User: This site mixes greasy side chains with charged ones, so a binder has to cover nonpolar surface while finding partners for polar groups. The target is a four helix bundle protein from Bacteria candidate phyla.

Target sequence: MILSSAMAFRFRQFKVYKDAKLFRKSVHDLLRKFPSSEKYKLTDQIERACNSILLNIAEGCSRRSDMDFARFLETSSGSVNEVVAGFDAALDDGIINEEDFDVIEKKAKNIVNQLGGFARSLRRKPKDNVVSCKL

Starting minibinder, 85 residues: DRPERIFKIYLDHLIDSGTVNKAKAKLMLRLFRKNTAEQKRLAKQIEKILKKDPNSKKSKKKIAELKRKMRESDNKLDRELDAIM

Predicted complex (target, then binder):
Amino acid sequence: MILSSAMAFRFRQFKVYKDAKLFRKSVHDLLRKFPSSEKYKLTDQIERACNSILLNIAEGCSRRSDMDFARFLETSSGSVNEVVAGFDAALDDGIINEEDFDVIEKKAKNIVNQLGGFARSLRRKPKDNVVSCKL
Amino acid sequence: DRPERIFKIYLDHLIDSGTVNKAKAKLMLRLFRKNTAEQKRLAKQIEKILKKDPNSKKSKKKIAELKRKMRESDNKLDRELDAIM
């Protein structure tokens, strides 16, 4: 019985997970511009979607199947889209400006690309080991 | 070993995206394996304490120290991987 829970938390080493944490910080900074009273539901929805990005990467990493892991990465990508959609609504309402939106969208696109790429690698397991050059 | 297999698939993704070249990926894998060995060594020490004397104040303090060392090893790997990328 090995107390190697750190082995189960290997998702912390993925660039996409680190970038998602930085994205979450950027989202929180931008949400400070939201009205505190009458727009509370949109703020809360964006925060929940943003947290789901991280949680789905972590959940997927614990799954035994590579296909399940890929599915969770794609679910995480859907949560990124939800965050962008929320800020798009905030842009329409004049709560944020186009420059704010462009910064968030650029970061979001980078994360979606990484999630997609990783999911594809999980689904198309190479017959030959690309990294297995003898070290 | 599933953690290493997944990390290799992750490195394949990084090569495919142009984030790292093959030489960098080999270095990252070597660092990952070194960290894995350290994690296993520390976990084995915790396991021995739990089998012999799990509930004493001394044992609980030693386990906390070992867990701190495990976190430090992970933080070191994190910085090393960032430096390569």

How do they meet?

Model: Binder helix 1 lies against target Phe14, Phe69 and Phe118, helix 2 against target Ile2, Met7 and Arg10, and helix 3 against target Gln13 and Lys18. All structures and effects here are a model's predictions, plausible but unmeasured.

User: I'm worried that replacing binder Arg5 with Glu and Phe7 with Trp might wreck binding. Should I be?

Model: No, predicted binding improves, and this becomes the baseline. In helix 1, Trp7 rests against target Gln13 and Phe14, where Phe7 only grazed the latter. Glu5 gives up the salt bridge to target Asp66, which binder Arg2 takes over. The larger ring may help, but neither replacement is tested alone.

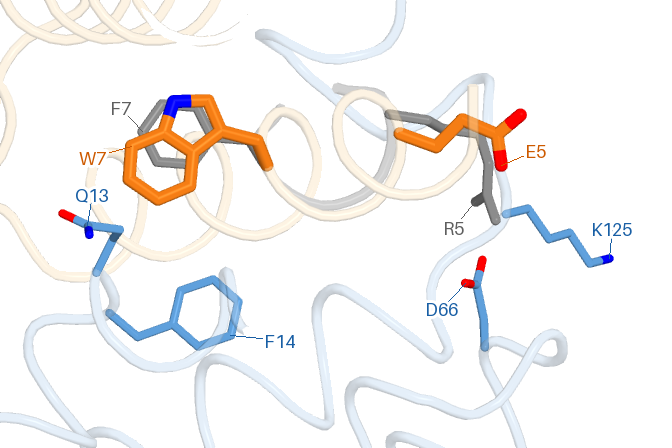
Phe7 to Trp and Arg5 to Glu, old side chains gray and new orange, with target Gln13, Phe14 and Asp66 in blue. Throughout, dashed lines are the polar contacts of just the one model drawn; the description keeps to bonds found in a majority of the models.

User: Should I expect Ile6 to Val with Glu47 to Asp to change binding?

Model: It is predicted to stay intact, and the baseline stands. Val6 still reaches target Phe14 and Phe69. The shorter Asp47 loses a hydrogen bond to target Leu3's backbone, apparently at little cost.

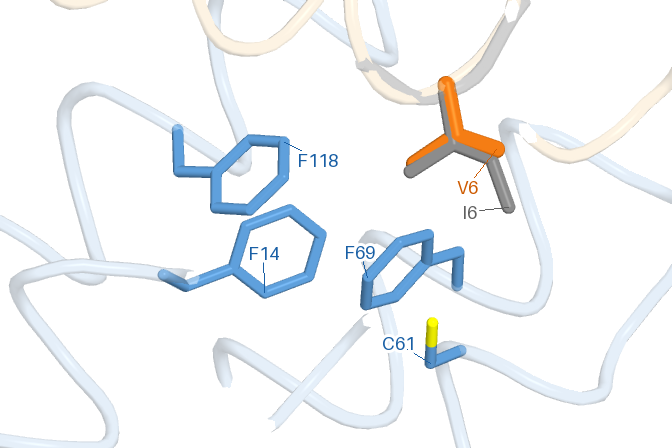
Ile6 to Val, with target Phe14 and Phe69.

User: Label Asp12 to Glu with His13 to Tyr as gain, loss or neutral.

Model: Neutral in the model, so neither is kept. Glu12 touches target Ser132 but drops the aspartate's hydrogen bonds. Tyr13 loses the histidine's too, yet still covers target Gln114, Gly117 and Phe118, which may be enough.

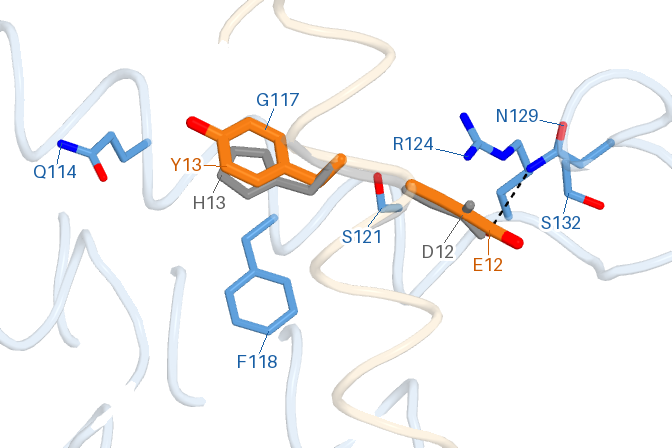
Asp12 to Glu and His13 to Tyr, with target Gln114, Phe118 and Ser132.

User: Should I worry about Arg2 to Pro with Gln39 to Leu?

Model: Yes, predicted binding is far worse, and both are dropped. Proline loses Arg2's salt bridge to target Asp66 and its hydrogen bonds to the backbone of target Arg63 and Arg64. Binder position 39 only skims the target either way, making Arg2's removal the likelier cause.

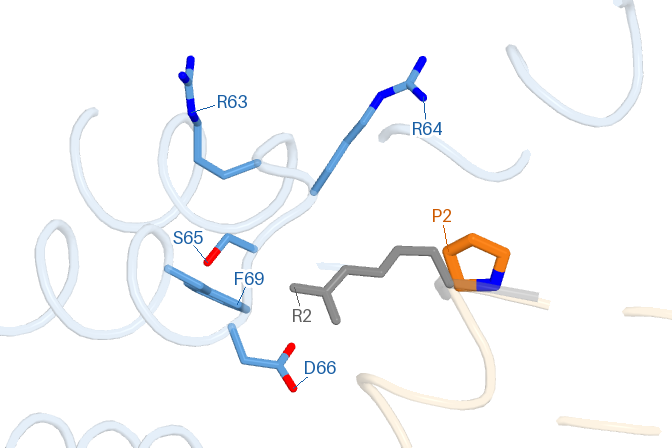
Arg2 to Pro, with target Arg63, Arg64 and Asp66.

User: Does Asp12 to Leu with Ala25 to Leu leave binding intact or change it?

Model: The prediction changes for the worse, so the baseline stays. Leucine's side chain cannot replace Asp12's hydrogen bonds to target Val130, Val131 and Ser132, and Leu25 finds no lasting partner. Lost polarity at position 12 may be responsible, though Leu25 could contribute.

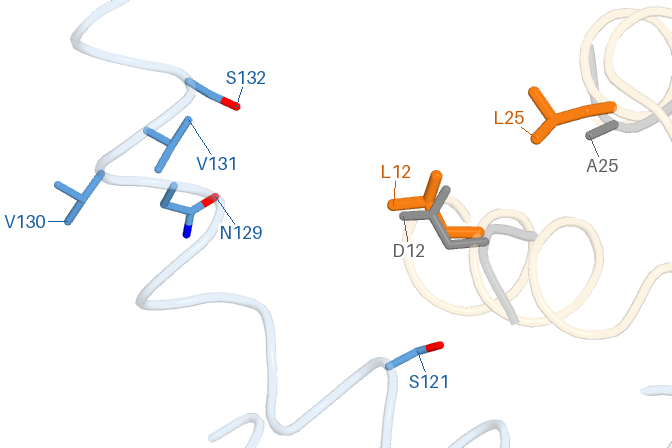
Asp12 to Leu and Ala25 to Leu, with target Val130, Val131 and Ser132.

User: Gain, loss or neutral for Ile9 to Ser with Leu81 to Asn?

Model: Neutral, as computed, and neither carries forward. Ile9 leans on target Ser121 and Leu122; serine still meets Leu122 and makes a backbone hydrogen bond with Ser121. Binder position 81 only brushes target Gln13 in both versions.

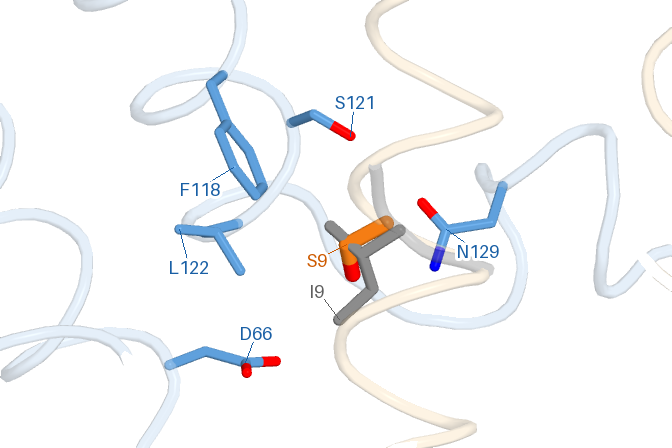
Ile9 to Ser, with target Ser121 and Leu122.

User: Could Lys26 to Arg with Glu47 to Ser ruin binding?

Model: No, the model leaves binding about level, and the baseline holds. These helix 2 replacements loosen contact with target Leu135 and release target Ile2 and Leu3, suggesting that neither original side chain is essential.

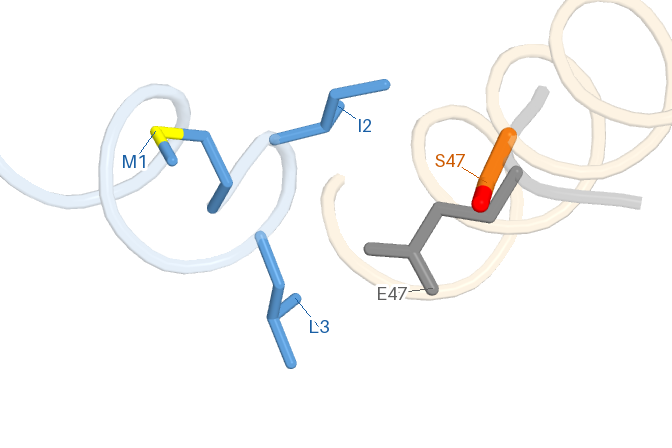
Glu47 to Ser, with target Met1, Ile2 and Leu3.

User: Should I expect Asn35 to Met alone to change binding?

Model: Predicted binding stays intact, and Asn35 remains. Methionine lies against target Arg10 instead of hydrogen bonding to it, while binder Asp74 gains salt bridges to target Arg10 and Arg12. The exchanges may balance.

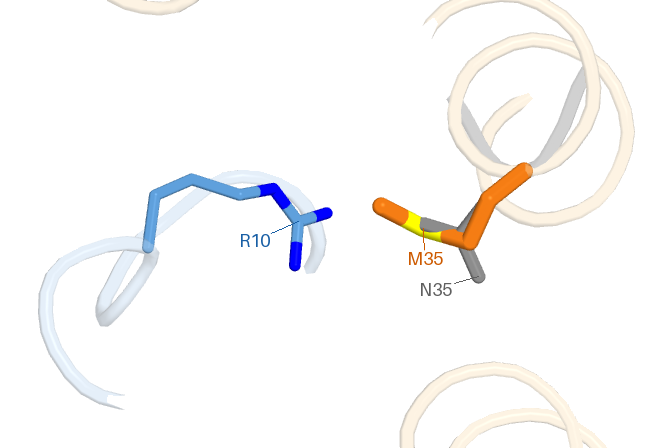
Asn35 to Met, with target Arg10.

User: How would you label Glu5 to His with Gln39 to Leu?

Model: A predicted gain, and the new baseline. Glu5 has no stable partner, whereas His5 touches and hydrogen bonds to target Asp66, plausibly suiting that acid better than another negative charge. Leu39 lightly meets target Leu3, Ala6, Met7 and Arg10. This step cannot divide the credit.

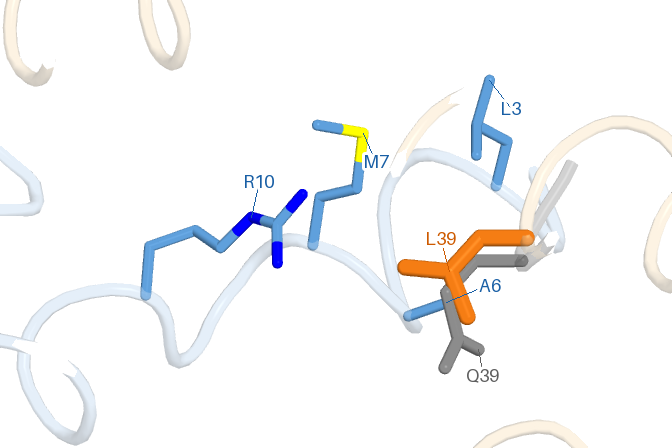
Gln39 to Leu, with target Leu3, Ala6, Met7 and Arg10.

User: I'm worried about Arg2 to Pro with Asp78 to Ser. Should I be?

Model: No, computed binding is about the same, and the baseline stays. The binder's pose shifts: Pro2 abandons the arginine's partners and settles against target Arg10, Phe11, Phe14 and Cys61. Ser78 trades a salt bridge with target Lys18 for hydrogen bonds. Either change might offset the missing arginine.

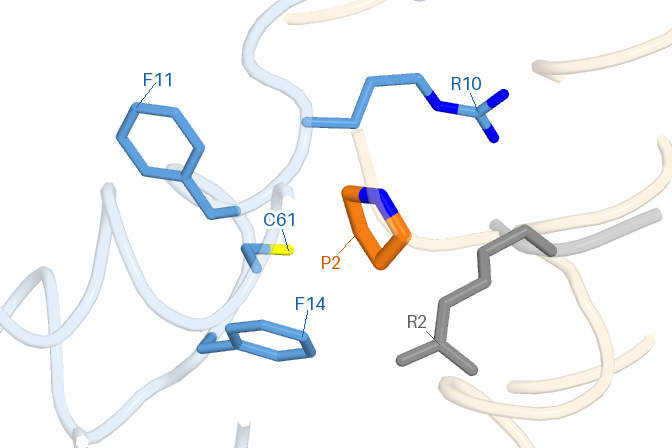
Arg2 to Pro, with the old binder laid onto the new pose beside target Arg10, Phe11, Phe14 and Cys61.

User: Does Arg2 to Glu alone preserve binding or change it?

Model: It makes predicted binding far worse, so Arg2 stays. Glutamate merely grazes target Arg64, losing the hydrogen bonds to that loop's backbone and the salt bridge to target Asp66. An acid probably fits poorly among carbonyl oxygens and another acid.

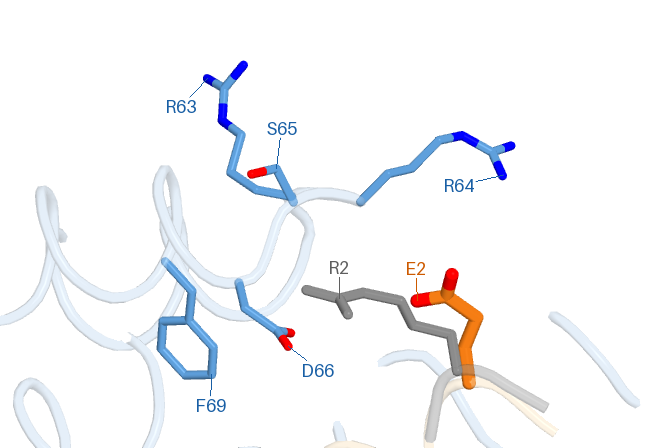
Arg2 to Glu, with target Arg63, Arg64, Ser65 and Asp66.

User: Is Asp12 to Glu with Lys40 to Arg a gain, a loss or neutral?

Model: Neutral by prediction, and neither is adopted. Glu12 leaves the target's Asn129 to Ser132 stretch for a salt bridge with target Arg124, perhaps an even trade. Arg40 rests on target Leu3 as the lysine does.

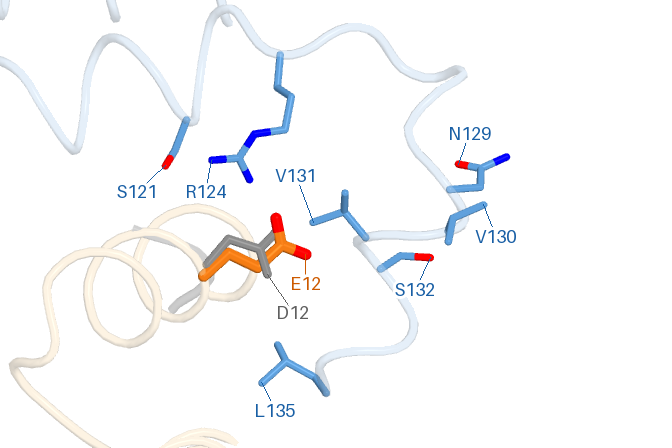
Asp12 to Glu, with target Arg124, Asn129 and Ser132.

User: Should I fear for binding with Ile9 to Val and Asp16 to Pro?

Model: Yes, binding is predicted to worsen, and both are discarded. Val9 keeps contact with target Ser121 and Leu122, but Pro16 loses the salt bridge to target Arg124 and may distort helix 1. Since position 9 also tolerates serine, proline is the stronger suspect.

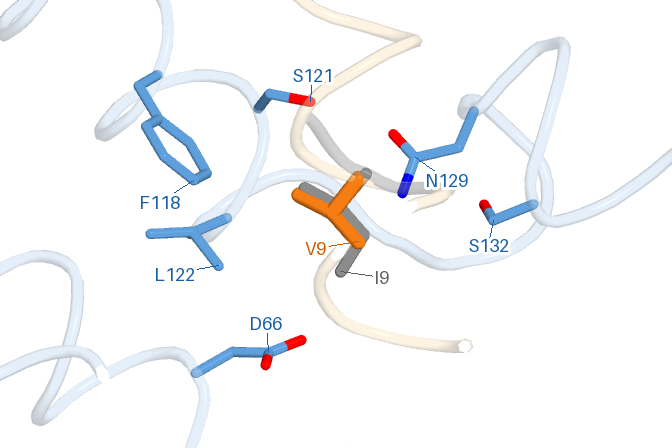
Ile9 to Val, with target Ser121 and Leu122.

User: Would Leu29 to Val with Phe32 to Leu leave binding intact?

Model: Modelled binding worsens, so the baseline stands. Val29 still touches target Leu135, and Leu32 still meets target Arg10. Smaller side chains may fill the space less well, but the contacts don't clearly explain the loss.

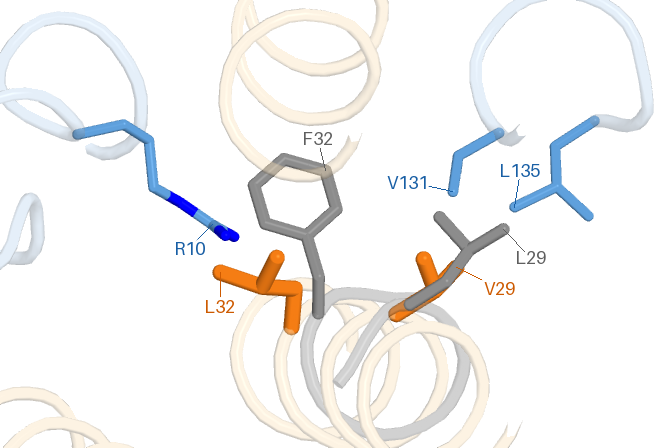
Leu29 to Val and Phe32 to Leu, with target Arg10 and Leu135.

User: Label Asp78 to Ser alone as gain, loss or neutral.

Model: A predicted gain, which becomes the baseline. In helix 3, the salt bridge to target Lys18 gives way to a hydrogen bond with it, plus backbone hydrogen bonds with target Gln13 and Lys18. A small polar residue may let the helix sit better. This benefit might also have masked a cost of Pro2 when they were paired.

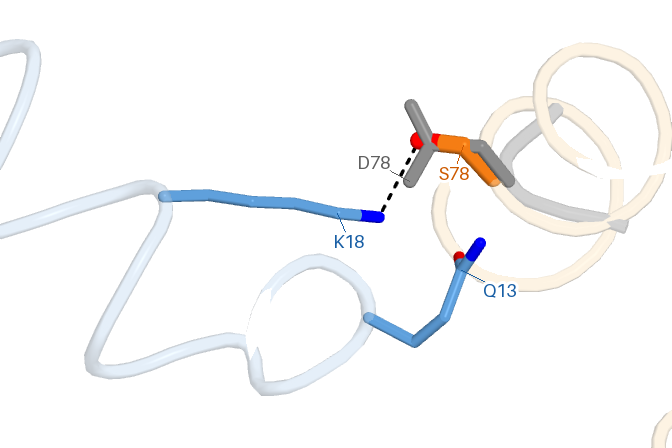
Asp78 to Ser, with target Gln13 and Lys18.

User: Is Thr19 to Ser with Lys67 to Leu cause for worry?

Model: No, predicted binding hardly moves, and neither is kept. Ser19, in a binder loop, loses only a glancing contact with target Lys15, and neither residue at position 67 engages the target steadily.

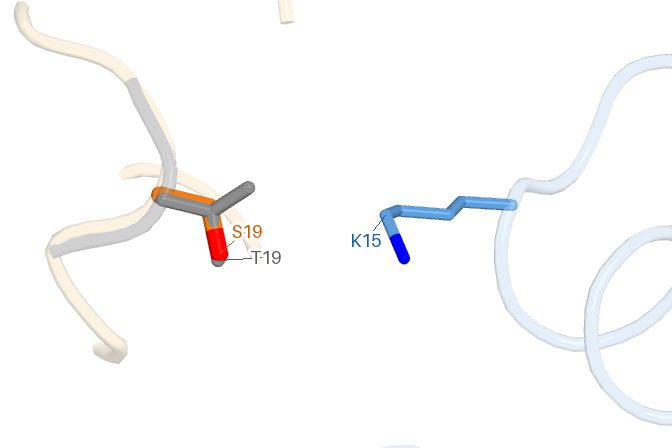
Thr19 to Ser, with target Lys15.

User: Should I expect Asp12 to Glu with Thr36 to Ser to change binding?

Model: It is predicted to stay intact, leaving the baseline in place. Glu12 keeps target Asn129 and Val131 as partners and adds Ser132. Ser36 loses contact with target Met7 but retains the hydrogen bond to target Arg10. Binder Leu39 now covers Met7, possibly compensating.

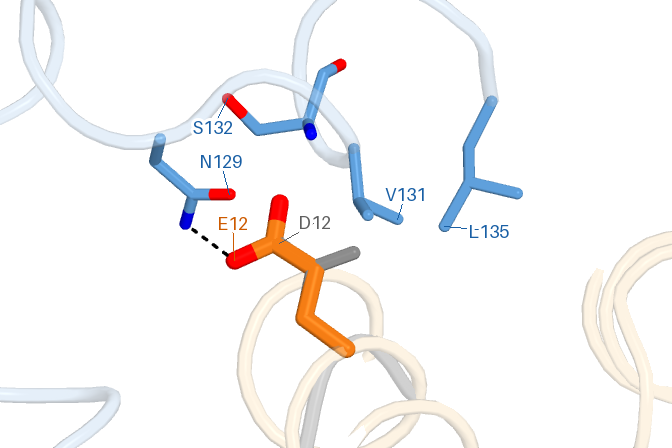
Asp12 to Glu, with target Asn129, Val131 and Ser132.

User: Which design comes out best?

Model: The one with Arg5 to His, Phe7 to Trp, Gln39 to Leu and Asp78 to Ser. It is predicted to bind far better than the start, with a confidently modelled interface.

Its sequence: DRPEHIWKIYLDHLIDSGTVNKAKAKLMLRLFRKNTAELKRLAKQIEKILKKDPNSKKSKKKIAELKRKMRESDNKLSRELDAIM

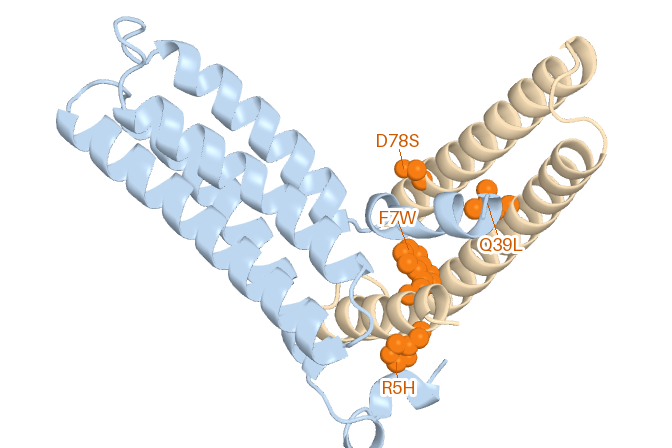
The final complex, target pale blue and binder pale orange, with side chains that differ from the start as orange spheres.

User: What does this target want from a binder?

Model: The predictions most clearly favor arginine at binder position 2, facing target Asp66 and the neighboring loop backbone, and a small polar serine at 78, beside target Gln13 and Lys18. Single replacements support both.

Paired steps favor binder Trp7 over target Phe14, His5 beside target Asp66, and perhaps Leu39. They also favor retaining an acid at binder position 12, Asp16 opposite target Arg124, and bulky Leu29 and Phe32. Binder Ile6, Tyr10 and His13 cover the target's aromatic patch, though Tyr10 is never varied, while positions 9, 35 and 47 appear forgiving.

The predictions argue against an acid at binder position 2 and, less certainly, against proline at 2 or 16, leucines at 12 and 25 together, and shrinking both 29 and 32.